Nanobody substitutions at the surface of a lipocalin-like protein

An arginine on a short helix was the most distinctive residue of this site, touched by every CDR of the starting nanobody. The target was a lipocalin-like domain-containing protein from Bacteroidota. Nothing was tested at the bench: structures and binding effects alike were computed.

Target sequence: MTKNRIISFVILITGLFSCANNQAPKKQLIGKWTMTKVYDGEKDITNKMNPKNNRWIKFNRNGSFESDGDPHGYNDGNWELDPEKLILFLDSKLEGDDSEWKIAFDGNTTIWTGIGTPRQERFKLIHKKIE

Starting nanobody: EVQLLESGGGLVQPGGSLRLSCAASGRPFSEFYVAWFRQAPGKERELVSEITIGGSTDYADSVKGRFTISRDNSKNTLYLQMNSLKPEDTAVYYCNALRLLHFSVLEYWGQGTLVTVSS

The two are predicted to dock like this:
Amino acid sequence: MTKNRIISFVILITGLFSCANNQAPKKQLIGKWTMTKVYDGEKDITNKMNPKNNRWIKFNRNGSFESDGDPHGYNDGNWELDPEKLILFLDSKLEGDDSEWKIAFDGNTTIWTGIGTPRQERFKLIHKKIE
Amino acid sequence: EVQLLESGGGLVQPGGSLRLSCAASGRPFSEFYVAWFRQAPGKERELVSEITIGGSTDYADSVKGRFTISRDNSKNTLYLQMNSLKPEDTAVYYCNALRLLHFSVLEYWGQGTLVTVSS
């Protein structure tokens, strides 16, 4: 039993670690994030895309999101994260405002890279977690 | 609901000039990241010039020094001034616009305008 429970505990930790790995990016994304930088390739375009430094997005455990800030104002909908590919899907209630982003985590910072055409893939958003 | 309408194409001799226009409707032009593309017969569509959201301009190497992209926000219009035209500039020219919403990049295309450079 102790040998099997230690193996089961290691398997359980490995299983929990695998489950936590599959859910860990989702758990890490849950919370409130401010947009700190926006890039078009190497060019910093933050002053156009976040002119008042007040854009934020919040991811809720129930799968909803909301965001606000200038110039675009309030937006909400549903989100989903592919935990293995790290692709974030935003399904906005606003028609035509759905999006997909490749996410990279660096501590309390996320880097969002556009998906699709070469022009779309030039865009990067940087967010920092605040809640 | 965004529409792009090109005009100004036509037949011109080598060395000549043309000015293309693209009128945008449905949304303020300042919301657009705008570009001109072209497609020559039997070739893939290629980027000719763009104005980035930051306002800087960029050109394909084949047109640098000959073409000038500009826009007039009061008229909701994008322009392409084409000088020193060559036969290899013969193509259908397309207006392209990206509208950035909260987190999406919406792409719009015009119908195209034909430019023929022939002696």

Numbering runs sequentially along each chain, not by an antibody scheme, and all substitutions were in the nanobody. The arginine, target Arg119, initially met binder Tyr33, Glu50, Asn96 and Leu98. Farther along CDR3, binder Phe103 lay against a largely hydrophobic patch on the target's strands.

Mutant 1. G54V in CDR2 and F103H in CDR3 together were predicted to boost binding over the start. Val54 reached target Ile45, whereas glycine had only grazed target Lys48. His103 kept phenylalanine's packing against target Ile57, Leu90 and Trp112, and its polar ring added a hydrogen bond to target Asn75. The pose also shifted, so neither substitution could take sole credit. Both were carried forward.

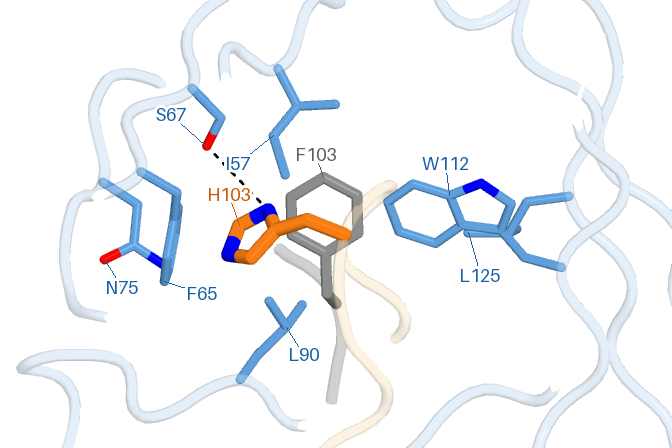
F103H, with the old side chain gray, the new one orange, and target residues including Ile57, Asn75 and Trp112 blue. Here and below, any dashes link polar atoms that lie close in one sampled model; only those that persist from model to model count as bonds in the text.

Mutant 2. With V54P in CDR2 and L98R and L100S in CDR3, predicted binding was far weaker than for mutant 1. No reliable pose emerged. Leu98 had rested on target Arg119 and Phe123, Leu100 on target Met49, Trp101 and Phe123, and Val54 on target Ile45. Placing a positive charge beside Arg119, removing hydrophobic surface or constraining CDR2 could each have contributed. All were discarded.

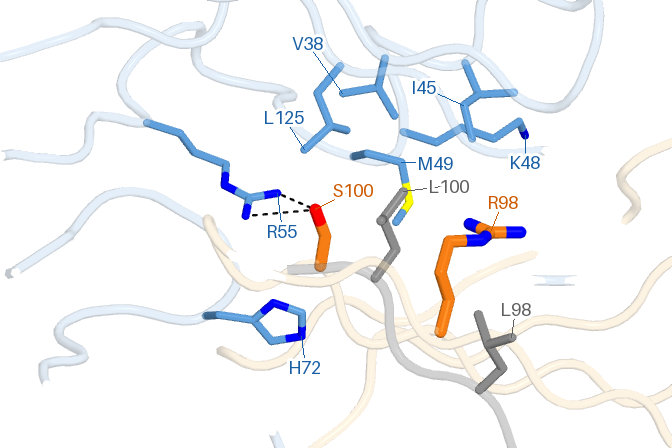
L100S and L98R, with target residues including Val38, Met49 and Leu125.

Mutant 3. V105L, alone in CDR3, was computed to be favorable and was kept. Leucine preserved valine's contacts with target Trp101 and Gln120 and extended to target Phe123, which binder Leu100 relinquished. The longer side chain probably filled this aromatic corner better, although the contacts of binder His102 also rearranged.

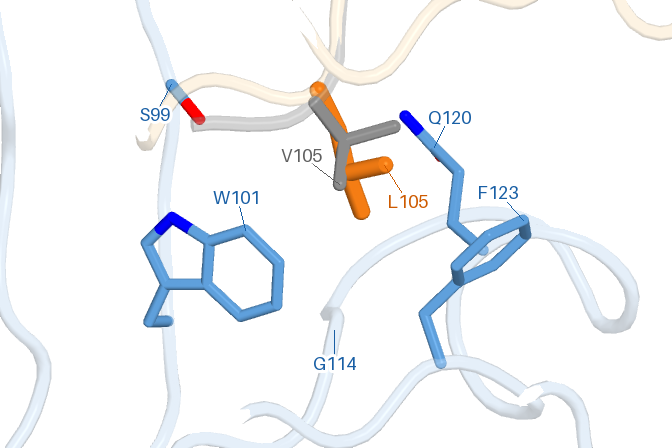
V105L near target Trp101, Gln120 and Phe123.

Mutant 4. The CDR3 pair S104N and Y108W ranked about level with the best design so far. Serine had made only glancing contacts, while Asn104 hydrogen-bonded to the side chain and backbone of target Asp97. Trp108 lost tyrosine's faint contact with that aspartate. The new bonds brought no net gain, perhaps because they merely replaced bonds to water, and neither substitution was retained.

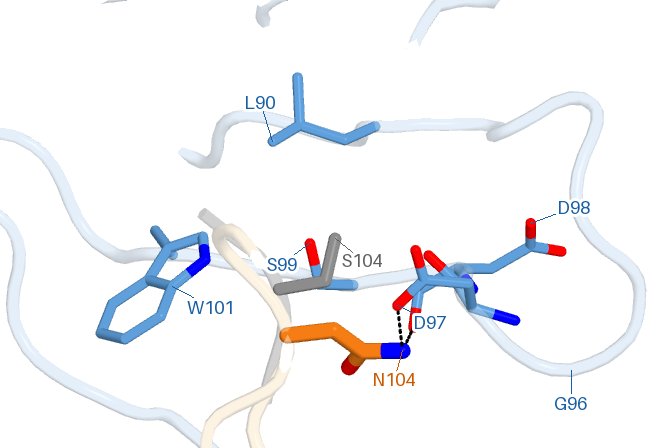
S104N beside target Asp97, Asp98 and Ser99.

Mutant 5. S56D in CDR2 with L101R in CDR3 gave stronger predicted binding. Asp56 turned serine's marginal contact with target Lys43 into a salt bridge. Arg101 lay against target His72 as leucine had, while bringing positive charge near the target's acidic loop around Asp97. Better charge matching at either position could explain the gain, and both stayed.

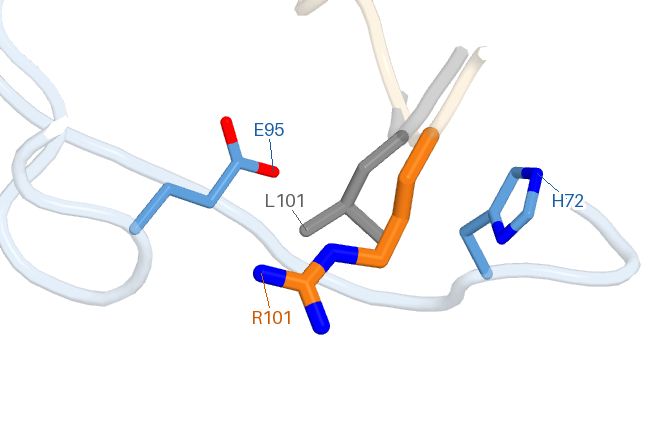
L101R with target His72 and Glu95.

Mutant 6. D56G in CDR2 and L100G in CDR3 were predicted to diminish binding sharply. Gly56 gave up the salt bridge to target Lys43. Gly100 made a backbone hydrogen bond to target His72 but could not replace leucine's packing on target Met49 and Trp101. Lost hydrophobic contact and looser loops were plausible causes. Mutant 5 remained the best design so far.

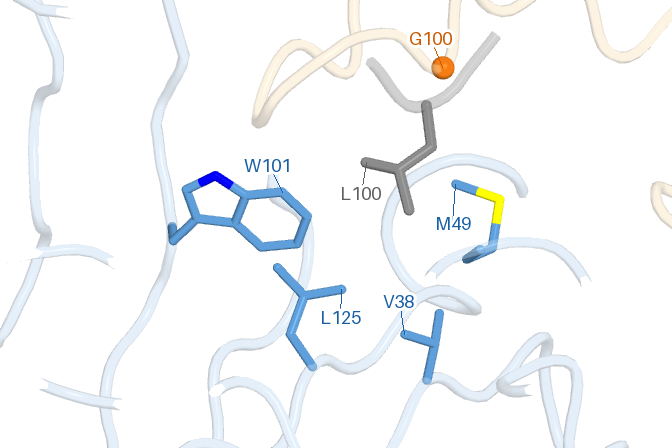
L100G with target Val38, Met49, Trp101 and Leu125.

Mutant 7. Y33N in CDR1, I53V in CDR2 and L106V in CDR3 ranked higher as a set and were adopted. Asn33 lost tyrosine's packing on target Asp40 and Phe123 but kept a hydrogen bond to Asp40, and its backbone bonded to target Arg119. Val53 covered target Ile45, Lys48 and Met49 as isoleucine had, while Val106 drew back from target Asp97. Binder Phe37 and Glu50 now packed against Arg119, suggesting that smaller side chains allowed a closer fit there.

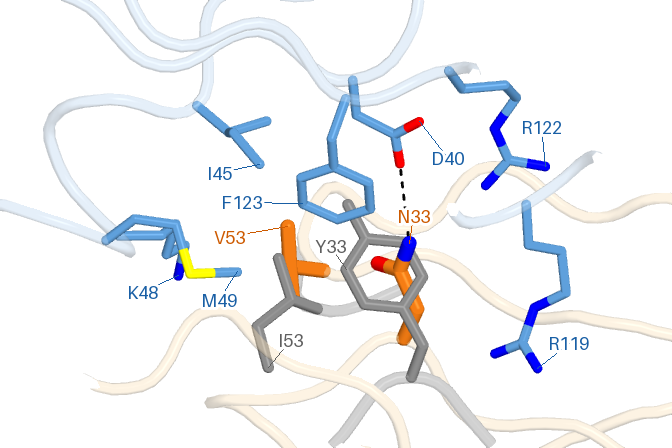
Y33N and I53V, with target residues including Asp40, Ile45, Met49 and Arg119.

Mutant 8. Combining A35Y in CDR1 with V53M in CDR2 was computed to be unfavorable. Tyr35 pressed against target Arg119, which alanine had hardly reached, and Met53 added target Phe123 to valine's contacts. However, Arg119 lost its salt bridge to binder Glu50 and its backbone hydrogen bond from binder Asn33, and Glu50 sat near the like-charged target Asp40. The added bulk apparently disrupted this polar network, and both substitutions were dropped.

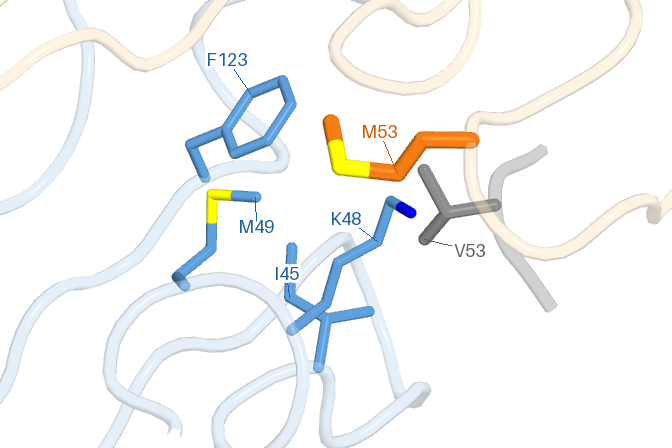
V53M among target Ile45, Lys48, Met49 and Phe123.

Mutant 9. T52P and V53P, adjacent in CDR2, ranked far lower than mutant 7. Neither proline held a lasting target contact. Thr52 had only brushed target Asp40 and Arg122, but Val53 had packed on target Ile45, Lys48 and Met49. The salt bridge from binder Asp56 to target Lys43 also vanished. Consecutive prolines probably distorted the loop, and they were not kept.

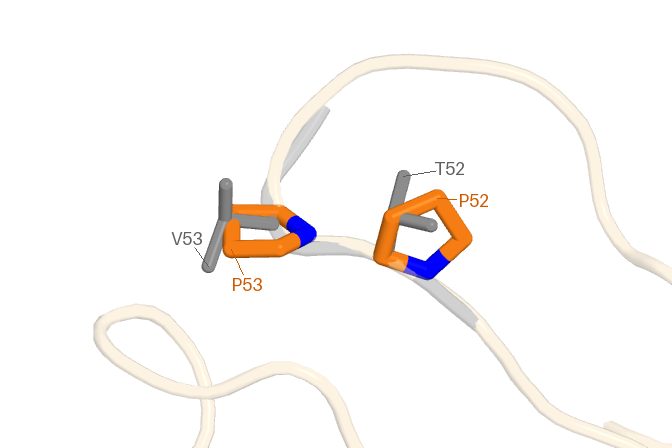
V53P and T52P, with the old binder laid onto the new pose and no target residue close enough to draw.

Mutant 10. Predicted binding was much weaker with N96R and S104Y, both in CDR3. Arg96 lost asparagine's hydrogen bond to target Arg119, which it would be expected to repel. Tyr104 packed on target Asp97 and Ser99 but lacked serine's hydrogen bond to the Asp97 backbone. The pose moved, and binder Asn33 left target Asp40 and Arg119. Either charge or bulk could have been responsible, and both substitutions were set aside.

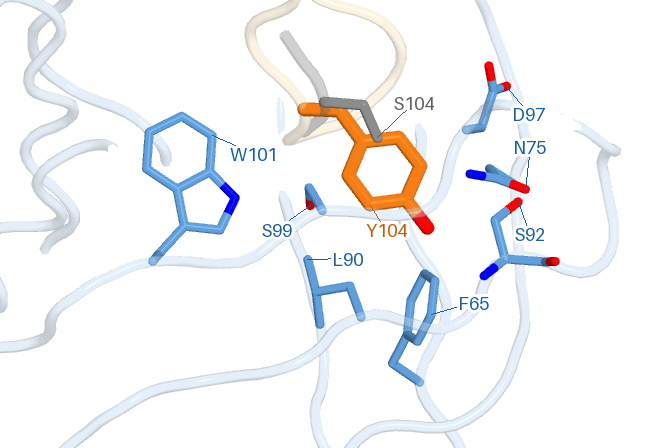
S104Y with target residues including Leu90, Asp97 and Ser99.

Mutant 11. V34T in CDR1 and S104A in CDR3 were predicted to boost binding, giving a new best design so far. Thr34, like valine, scarcely met target Arg119. Ala104 still rested against target Asp97 but gave up serine's hydrogen bond to its backbone. That bond was evidently dispensable, though the contacts did not explain the gain.

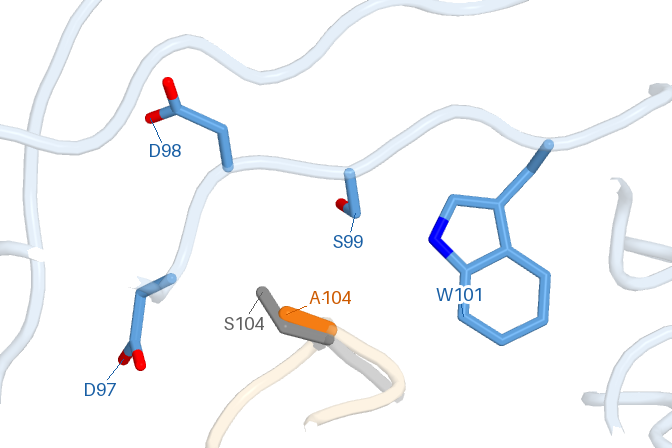
S104A near target Asp97, Asp98 and Ser99.

Mutant 12. The single substitution E50P in CDR2 was computed to be highly unfavorable. Glutamate had formed salt bridges with target Arg119 and Arg122, whereas proline only skimmed Arg119. The bridge from binder Glu107 to Arg119 disappeared too. Losing the charge likely mattered, although proline could also have disturbed the binder's backbone. Glu50 was retained.

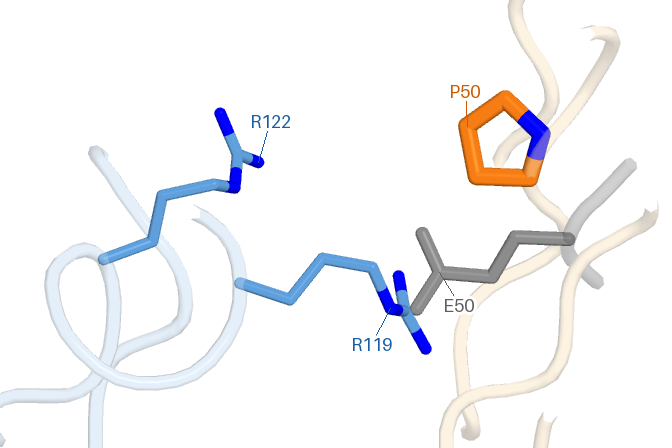
E50P facing target Arg119 and Arg122.

Mutant 13. R99I and E107F in CDR3 yielded stronger predicted binding than mutant 11 and were carried forward. Arg99 had packed on target His72, while isoleucine made only slight contact there and with target Met49. Phe107 traded glutamate's salt bridge to target Arg119 for packing on target Gln120. With binder Glu50 still paired to Arg119, another acid may have been unnecessary, though the effects of the substitutions were not separated.

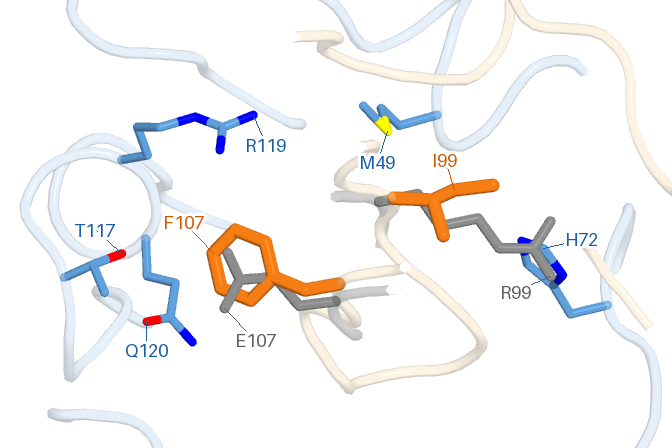
E107F and R99I, with target residues including His72, Arg119 and Gln120.

Mutant 14. D56A in CDR2 plus L105M in CDR3 ranked lower, and neither was kept. Alanine could not sustain the salt bridge to target Lys43. Met105 matched leucine's contacts and added target Gly114, but binder Leu100 came away from target Met35, Val38 and Leu125. The cost may have come from that loosened packing, the lost charge, or both.

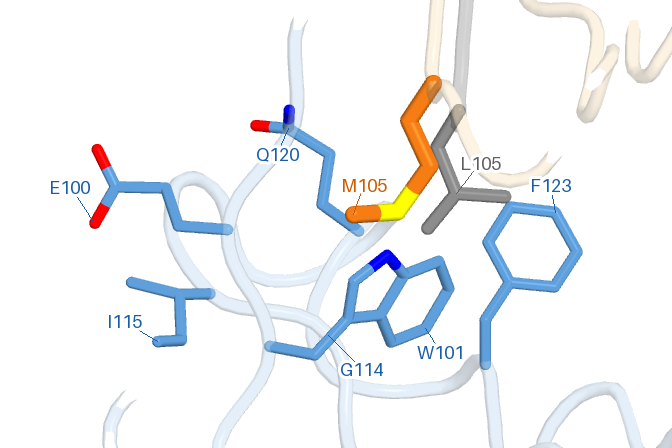
L105M near target Trp101, Gly114, Gln120 and Phe123.

Mutant 15. A104F, L105E and F107L, all in CDR3, were predicted to diminish binding greatly and were discarded. Phe104 left alanine's place beside target Asp97 for a patch including target Phe65 and Leu90. Glu105 kept leucine's neighbors, putting a charge against target Trp101 and Phe123, and Leu107 largely lost phenylalanine's hold on target Gln120. Binder Leu100 again left target Met35 and Val38. Crowding and a poorly solvated charge were plausible explanations.

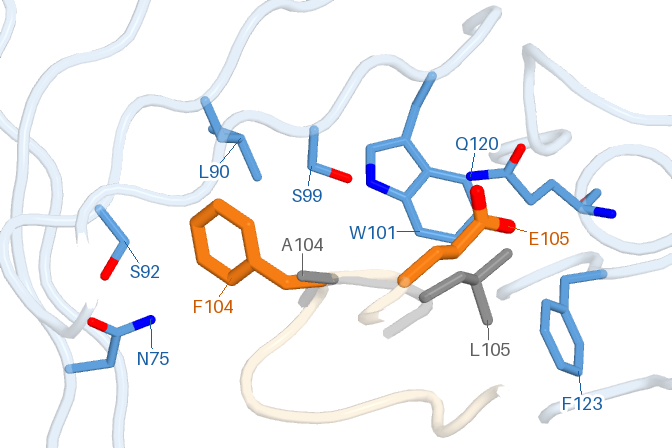
A104F and L105E, with target residues including Leu90, Trp101 and Phe123.

Mutant 16. D56N in CDR2 and L98M in CDR3 left predicted binding essentially unchanged and were not adopted. Met98 packed on target Arg119 and Phe123 just as leucine had. Asn56 lost the salt bridge to target Lys43, so that bridge was either a modest contributor or was compensated by other changes.

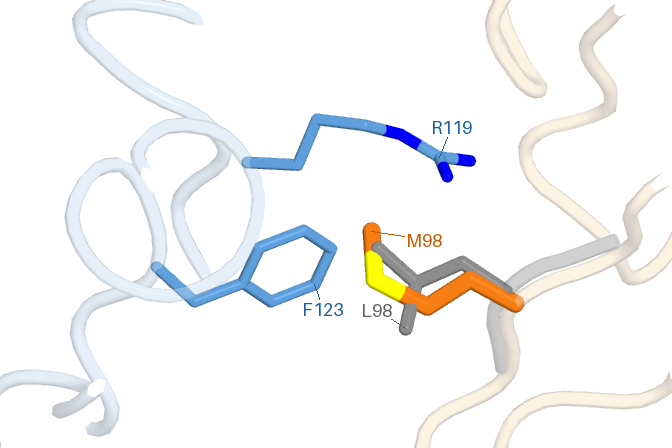
L98M against target Arg119 and Phe123.

Mutant 13 was the best design overall. It ranked far higher than the start, and its interface was modelled with confidence.

Final nanobody: EVQLLESGGGLVQPGGSLRLSCAASGRPFSEFNTAWFRQAPGKERELVSEITVVGDTDYADSVKGRFTISRDNSKNTLYLQMNSLKPEDTAVYYCNALILRHHALVFYWGQGTLVTVSS

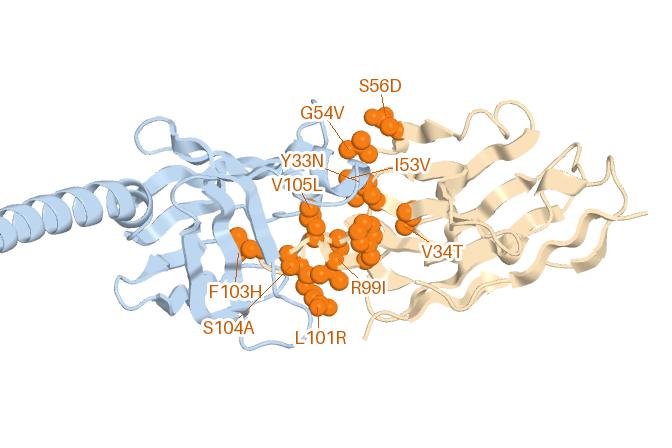
The final complex, with the target pale blue, the binder pale orange and side chains that differ from the start as orange spheres.

On the polar side of this target, the predictions favored an acid at binder position 50 facing target Arg119 and Arg122, supported by asparagines at binder positions 33 and 96. They also favored Val53 against target Ile45 and Lys48, with Val54 beside it. Asp56 paired with target Lys43 but appeared replaceable by asparagine.

In CDR3, they favored leucine or methionine at 98 against target Arg119 and Phe123, Leu100 across target Met35, Val38, Met49 and Trp101, and Leu105 against target Trp101 and Phe123. Leu105 was the only gain traced to a single substitution. Binder Arg101 and His102 engaged target His72 and Asp97, His103 combined packing with hydrogen bonding on the target's strands, and Phe107 covered target Gln120. Position 104 suited a compact side chain.

The predictions argued against prolines in CDR2, arginine at binder position 96 or 98, shrinking Leu100, aromatic rings at 35 or 104, and an acid at 105. Apart from E50P, these were tested only in combination, so their individual costs remained uncertain.